Substitutions in a minibinder against dienelactone hydrolase

The target is a dienelactone hydrolase from Desulfovibrionaceae, or possibly one domain of it. Its site spans helices and loops, mixing hydrophobic patches with charged and polar side chains.

Target sequence: MDILLATEIWGRTPHVDELADRLRPHARRIAVADPYDGRDPHFPDEDTAYAAYLDRGGLEPYARRVLDLVNTAARPTLLVGFSAGAGAAWAAVCTRGTPLLHACCFYGSAIRTMTHMTPRAPVDLIFPNAEPHFDVAALAATLAANPLVTCHRAEAGHGFMNPLSANHDQPARRHWTDWLVRLAIDLQTDRA

Starting binder, 64 residues: VTERDERDARRDAGLPPAQRELGELLRVQRRVVDPMLAEPRRARGDDDPGSEPADRREFLRFLL

The two are predicted to dock like this:
């Protein structure tokens, strides 16, 4: 099993590599996809990160990169995406012929514009407790109609896994990191 | 379907099948998003949708 992490607009910051290190014992290969060049951009704030993301063309080129990386992987992949990377991961898991074992989408708000798409592998969608601009419970109910989709509500805000986020929540980050490690162990053992 | 959608589909014709399908899926997503961006401009009576980049930029941020 391979693992691919798709970052948020901050790019490949230290917390991504820390998560990769926690998952590494349970994968033959782990890789990171970002919107940029695969190095920490050291953005001074989120506004600067967002400007850079839009300058790179936003969701479409990022989703195409994620899809290309999954399709060129040597083994079936566990795909884990965060925020912008969760939107890219959802688009990739909904594309036919992609060798995905499973996808996890953390706080992927773009998915609310892609509810007509059909996942081709099991997907866990981890939403924050609330989002200021849409009804998370209603979106989760719509997406959960598909038997391949499991929706979760974290007791934390958007970006809770990222220490650079205003909504960083260390207990939630620990819980969901441990949850991801458990999933990787189960997939590696059962080959599901 | 827009002229941009048709132009993008022609651009994608030489890509691998998975990339062509992804492009189609994302063009549908854009057709969902574009009306959401237009509603605030139309409600405000704007004649130049590009004249308020901060409002558009902030709205697109909510789709992250």
């Amino acid at each position: 099993m391979d693992i691919l992490l798709a970052t948020e607009i901050w790019g490949r910051t230290p917390h991504v590599d820390e998560l990769a290190d926690r998952l590494r014992p349970h994968a033959r290969r782990i890789a990171v996809a970002d919107p940029y060049d695969g190095r920490d951009p050291h953005f001074p704030d989120e506004d600067t990160a967002y400007a850079a993301y839009l300058d790179r063309g936003g969701l479409e080129p990022y989703a195409r990169r994620v899809l290309d990386l999954v399709n060129t992987a040597a083994r079936p992949t566990l795909l884990v995406g965060f925020s912008a990377g969760a939107g890219a991961a959802w688009a990739a898991v909904c594309t036919r012929g992609t060798p995905l074992l499973h996808a996890c989408c953390f706080y992927g708000s773009a998915i609310r514009t892609m509810t007509h798409m059909t996942p081709r592998a099991p997907v866990d969608l981890i939403f924050p407790n609330a989002e200021p601009h849409f009804d998370v419970a209603a979106l989760a109910a719509t997406l959960a109609a598909n038997p391949l989709v499991t929706c979760h509500r974290a007791e934390a805000g958007h970006g809770f896994m990222n220490p650079l986020s205003a909504n960083h929540d260390q207990p939630a980050r620990r819980h969901w990191t441990d949850w991801l490690v458990r999933l990787a162990i189960d997939l590696q053992t059962d080959r599901a | 379907v827009t002229e941009r959608d048709e132009r993008d589909a022609r651009r994608d014709a030489g890509l691998p099948p998975a990339q062509r399908e992804l492009g189609e899926l994302l063009r549908v997503q854009r057709r969902v998003v574009d009306p959401m961006l237009a509603e605030p401009r139309r409600a405000r009576g704007d004649d130049d949708p590009g004249s308020e980049p901060a409002d558009r930029r902030e709205f697109l941020r909510f789709l992250l």

All structures and outcomes here are computed, so experiments might show something different.

What does Pro53→Ala do in the binder's third helix? The variant is level with the starting design in silico. Neither residue keeps a contact with the target, and the start remains the running best.

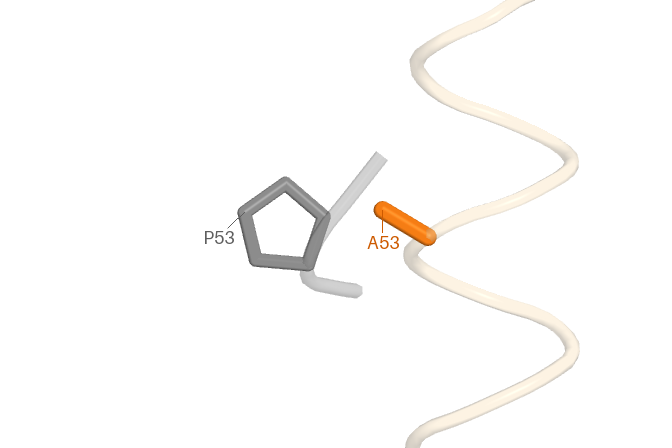
Pro53→Ala, with the old side chain gray and the new one orange; target residues, blue in close-ups, are too distant to appear. Throughout, dashed lines are the polar contacts of just the one model drawn; the text follows the consensus of the predictions, so the two can differ.

How does Leu26→Met fare in the second helix? It makes no appreciable difference, so leucine stays. Leucine rests against target Glu60, and the longer methionine also reaches target Leu59, without a predicted benefit.

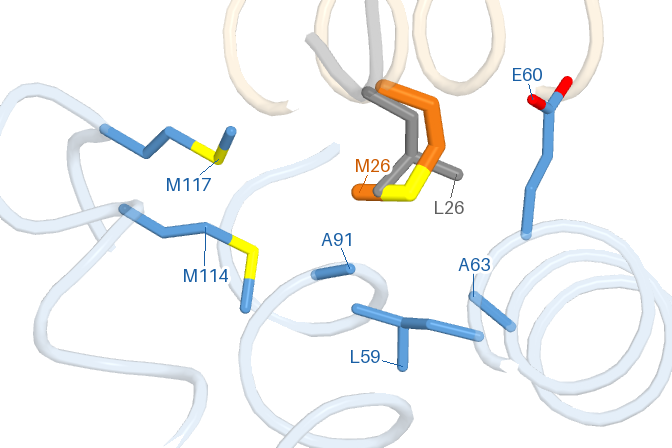
Leu26→Met among target Leu59, Glu60, Ala63, Ala91, Met114 and Met117.

What comes of Pro35→Glu + Leu60→Glu + Phe62→His? This variant outperforms the start in silico and becomes the running best. Binder position 35 stays off the target, position 60 still only grazes target Tyr50, and histidine lies against target His133 as phenylalanine did. Nearby, binder Leu63 gains packing with target Ala110, while binder Leu64 gains packing with target Ala84 and a backbone hydrogen bond to target His158. Removing a helical proline or seating the tail better may help, but no single substitution can take the credit.

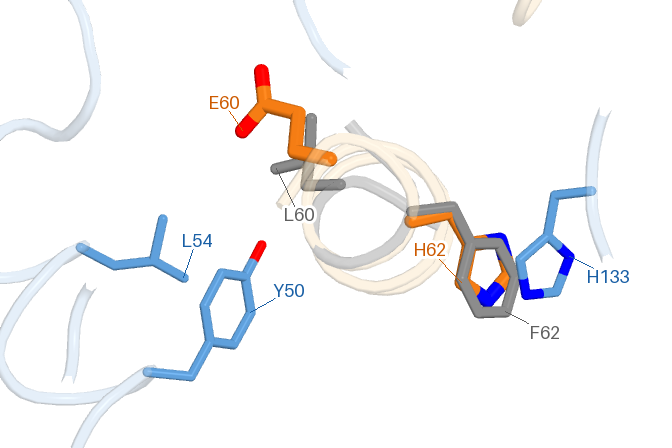
Phe62→His and Leu60→Glu beside target Tyr50, Leu54 and His133.

What does Pro53→Ala do on this background? It outperforms the running best in silico and is carried forward. Position 53 still has no lasting target contact. Elsewhere, binder Leu25 gains a backbone hydrogen bond to target His116, and binder Met36 loses its packing with target Thr113. Alanine may suit the altered third helix, though the contacts do not explain why the same substitution was neutral earlier.

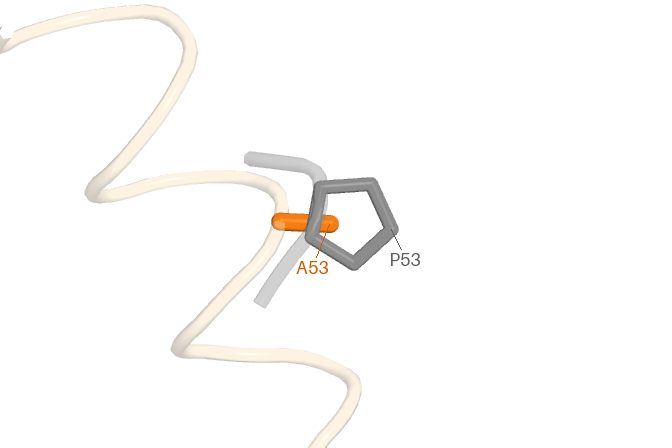
Pro53→Ala, with no target residue near enough to draw.

Where does Gln29→Pro + Met36→Glu + His62→Leu lead? The variant underperforms the running best by a wide margin in silico and is dropped. Binder Gln29 hydrogen-bonds to target Thr113 and lies against it and Met114; proline loses all of this. The new Glu36 forms a salt bridge with target Arg112. Binder Leu62 still touches target His133, but trades the hydrogen bond to it for a backbone one to Arg112. Proline, which lacks a backbone amide hydrogen, may disrupt the second helix, although its effect is not isolated.

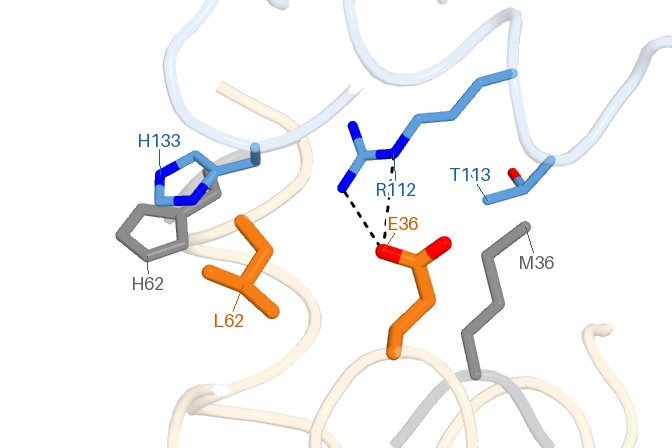
His62→Leu and Met36→Glu near target Arg112, Thr113 and His133.

How does Leu26→Val + Gln29→Ser + Leu63→Arg compare? In silico it underperforms the running best, which is retained. Valine still meets target Glu60, and serine hydrogen-bonds to target Thr113 without glutamine's packing. Arginine preserves leucine's contacts with target Ala110 and Thr113 and adds a hydrogen bond to the latter. However, binder Arg61 loses packing with target Asp47, and binder Leu64 loses its bond to target His158. A long, charged side chain may unsettle the tail, but the other substitutions could contribute.

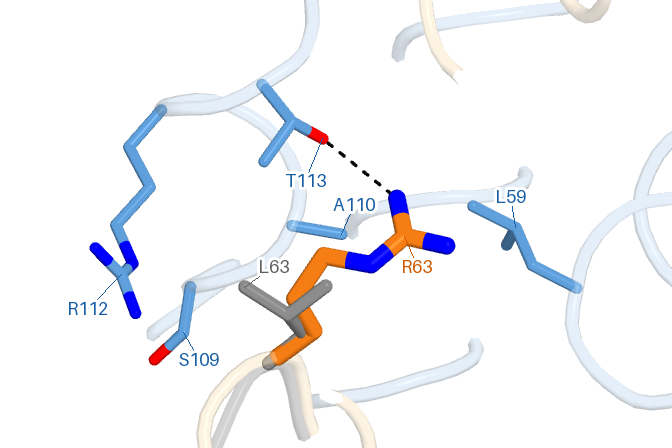
Leu63→Arg with target Leu59, Ser109, Ala110, Arg112 and Thr113.

What about Asp47→Thr, in a binder loop? The prediction is essentially unchanged, and aspartate stays. Neither residue engages the target. The bond from binder Leu25 to target His116 disappears, suggesting that it matters little.

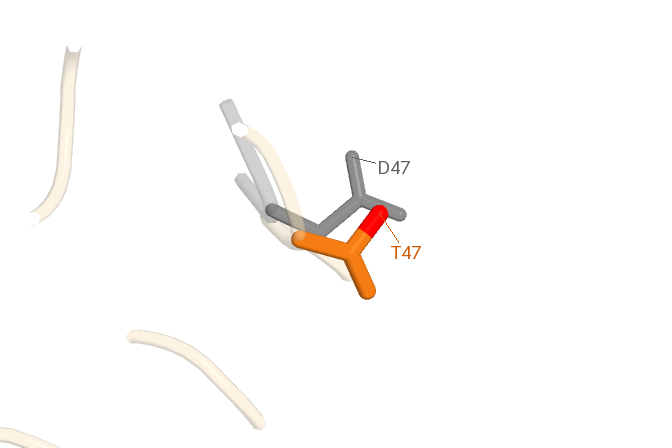
Asp47→Thr, with no target residue within drawing range.

What does Gln29→Ser do alone? It matches the running best and is not adopted. Serine gives up packing with target Thr113 and Met114 but hydrogen-bonds to the Thr113 backbone. A small polar residue thus seems sufficient, and the earlier setback with serine probably involves the accompanying substitutions.

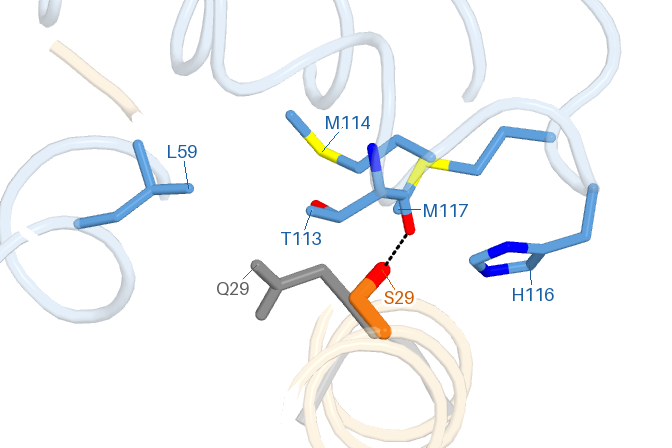
Gln29→Ser near target Thr113, Met114, His116 and Met117.

How does Gln19→Lys fare in the second helix? The two designs come out about even, so glutamine remains. Its hydrogen bonds to target Arg64 and packing against Arg64 and Leu67 give way to a salt bridge from lysine to target Asp68. One polar arrangement may compensate for the other.

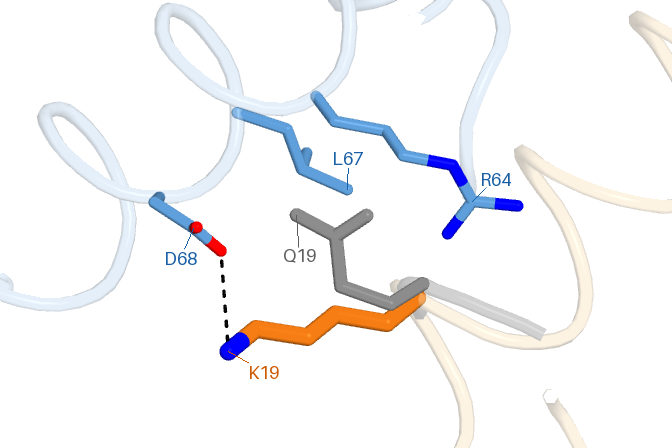
Gln19→Lys beside target Arg64, Leu67 and Asp68.

What follows from Arg11→Ile in the first helix? The variant performs much like the running best and is set aside. Arginine forms a salt bridge with target Glu60 but also sits near the positive target Arg64. Isoleucine loses both the attraction and the repulsion, which may roughly cancel.

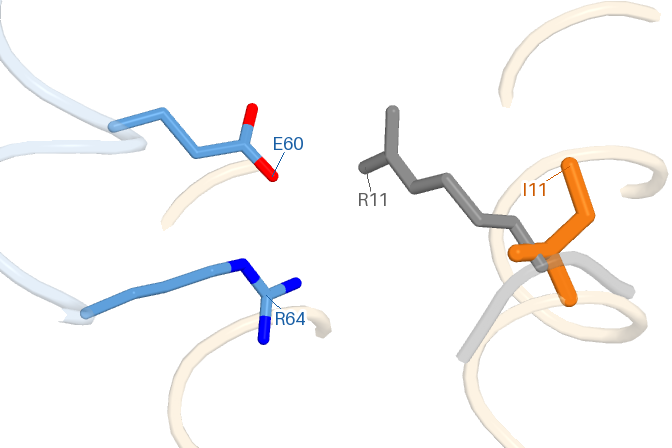
Arg11→Ile with target Glu60 and Arg64.

What is the effect of Leu26→Tyr + Val33→Ala + Leu64→Ala? There is little net change, and none is kept. Tyrosine extends beyond target Glu60 to Leu59, Ala63, Ala91 and Met114, while binder Ala33 still touches target Thr113. Binder Ala64 retains target Tyr50, Tyr53 and Ser83, loses Ile9 and His158, and gains a backbone hydrogen bond with Ala84. Binder Arg57 also lets go of target Tyr50 and Leu54. Gains around the tyrosine may offset losses around the tail.

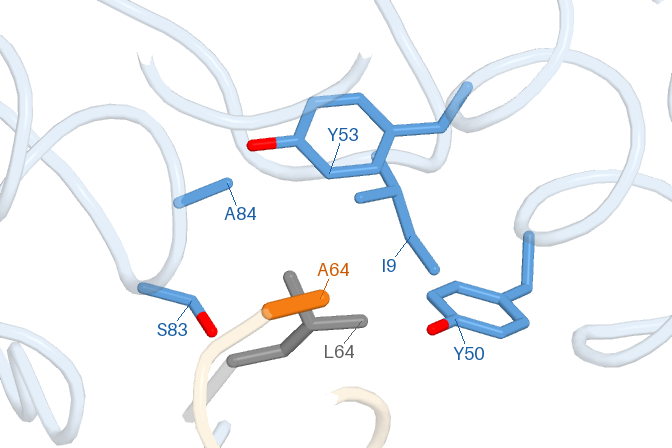
Leu64→Ala among target Ile9, Tyr50, Tyr53, Ser83 and Ala84.

What does Pro40→Trp do in the second helix? It outperforms the running best in silico and takes its place. Neither residue has a steady target contact. Binder Leu25 and His62 lose hydrogen bonds to target His116 and His133, respectively, and binder Phe59 loses packing with target Arg112. The contacts therefore do not explain the gain; replacing proline may favor a more regular helix.

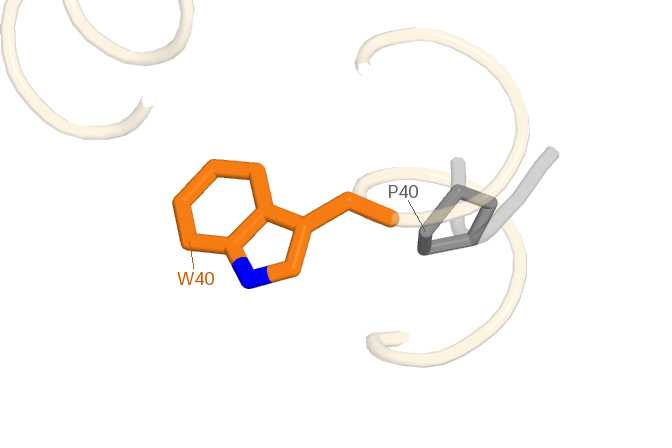
Pro40→Trp, with no target residue close enough to show.

How does Ala18→Ser compare? It is on a par with the running best, so alanine stays. From the second helix, alanine only brushes target Leu67, Asn71, Thr95 and Arg96. Serine adds a hydrogen bond to Asn71, which may merely replace bonds to water.

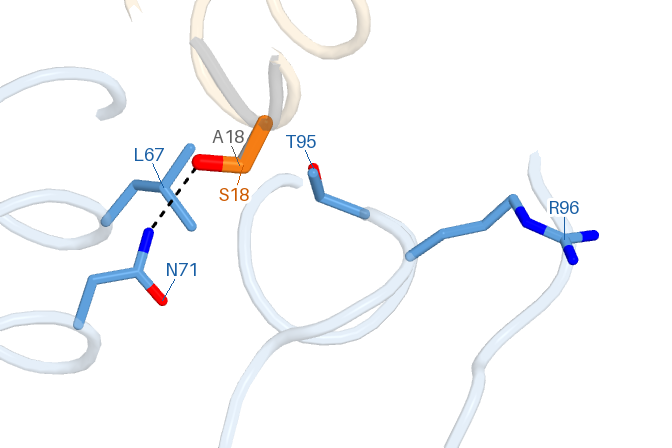
Ala18→Ser near target Leu67, Asn71, Thr95 and Arg96.

What happens with Arg57→Ile in the third helix? The outcome hardly moves, and arginine is retained. Both residues lie against target Leu54 and hydrogen-bond through their backbone to target Tyr50, so the charge appears dispensable.

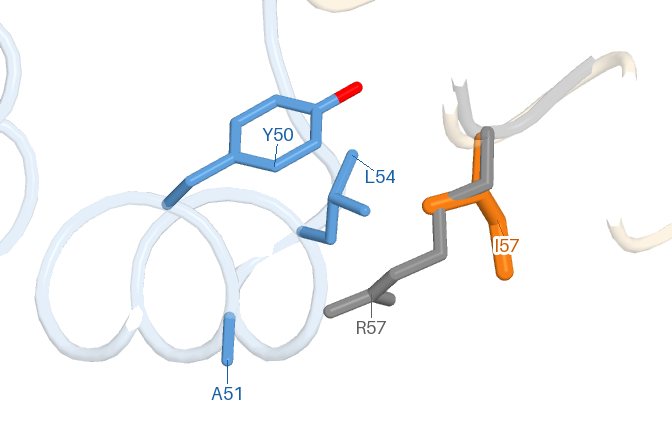
Arg57→Ile beside target Tyr50, Ala51 and Leu54.

What comes of Leu22→Gln + Glu60→Thr + Leu63→Gly? The variant greatly underperforms the running best in silico and is discarded. Binder Leu22 nestles among target Ala63, Arg64, Leu67 and Ala91, whereas polar glutamine holds no steady contact. Glycine loses leucine's packing with target Ala110 and Thr113 and its backbone bond to Ala110. Threonine, like glutamate, only skims target Tyr50. The binder shifts, and its Gln19 loses its hydrogen bonds to target Arg64. Removing two hydrophobic anchors is a likely cause, though their shares cannot be separated.

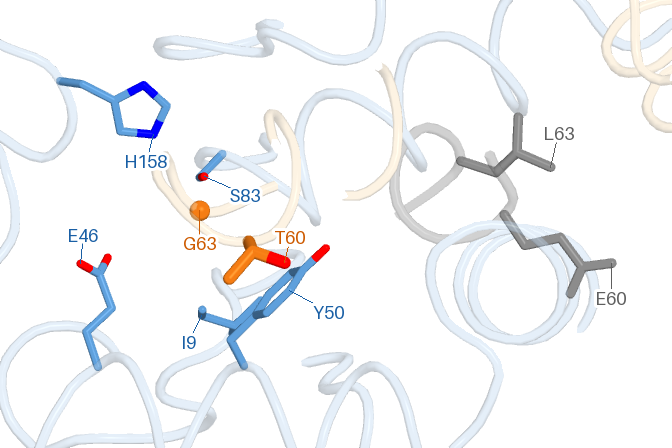
Leu63→Gly and Glu60→Thr, with the old binder overlaid on the new pose, near target Ile9, Glu46, Tyr50, Ser83 and His158.

Which design is best overall? It carries Pro35→Glu + Pro40→Trp + Pro53→Ala + Leu60→Glu + Phe62→His and far outperforms the start in silico, with a confidently predicted interface.

Final sequence: VTERDERDARRDAGLPPAQRELGELLRVQRRVVDEMLAEWRRARGDDDPGSEAADRREFERHLL

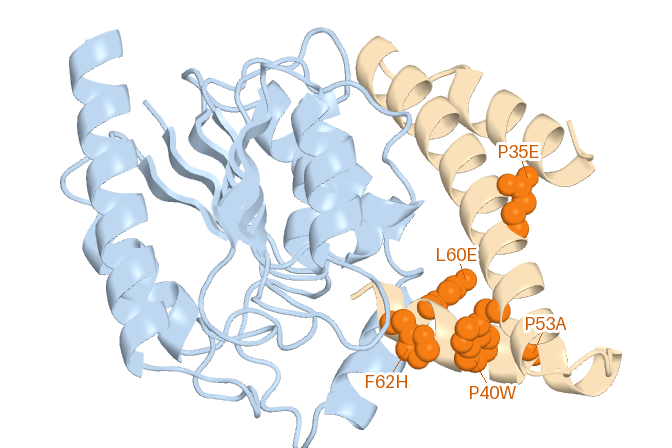
The final complex, with the target pale blue, the binder pale orange and side chains that differ from the start as orange spheres.

What does this target want from a binder? Along the second helix, the predictions favor a hydrophobic residue such as Leu22 against target Ala63, Leu67 and Ala91. They also favor polar partners at binder position 19, for target Arg64 or Asp68, and at position 29, for target Thr113. At the binder's far end, the favored design pairs Arg61 with target Asp47, His62 with target His133, hydrophobic Leu63 with target Ala110 and Thr113, and Leu64 with target Ile9, Tyr50 and Tyr53.

The predictions also tend to favor replacing helical prolines, even away from the interface, while extra contacts alone often bring nothing. Glutamine at binder position 22, proline at 29, and glycine or arginine at 63 look best avoided, although each is seen only alongside other substitutions.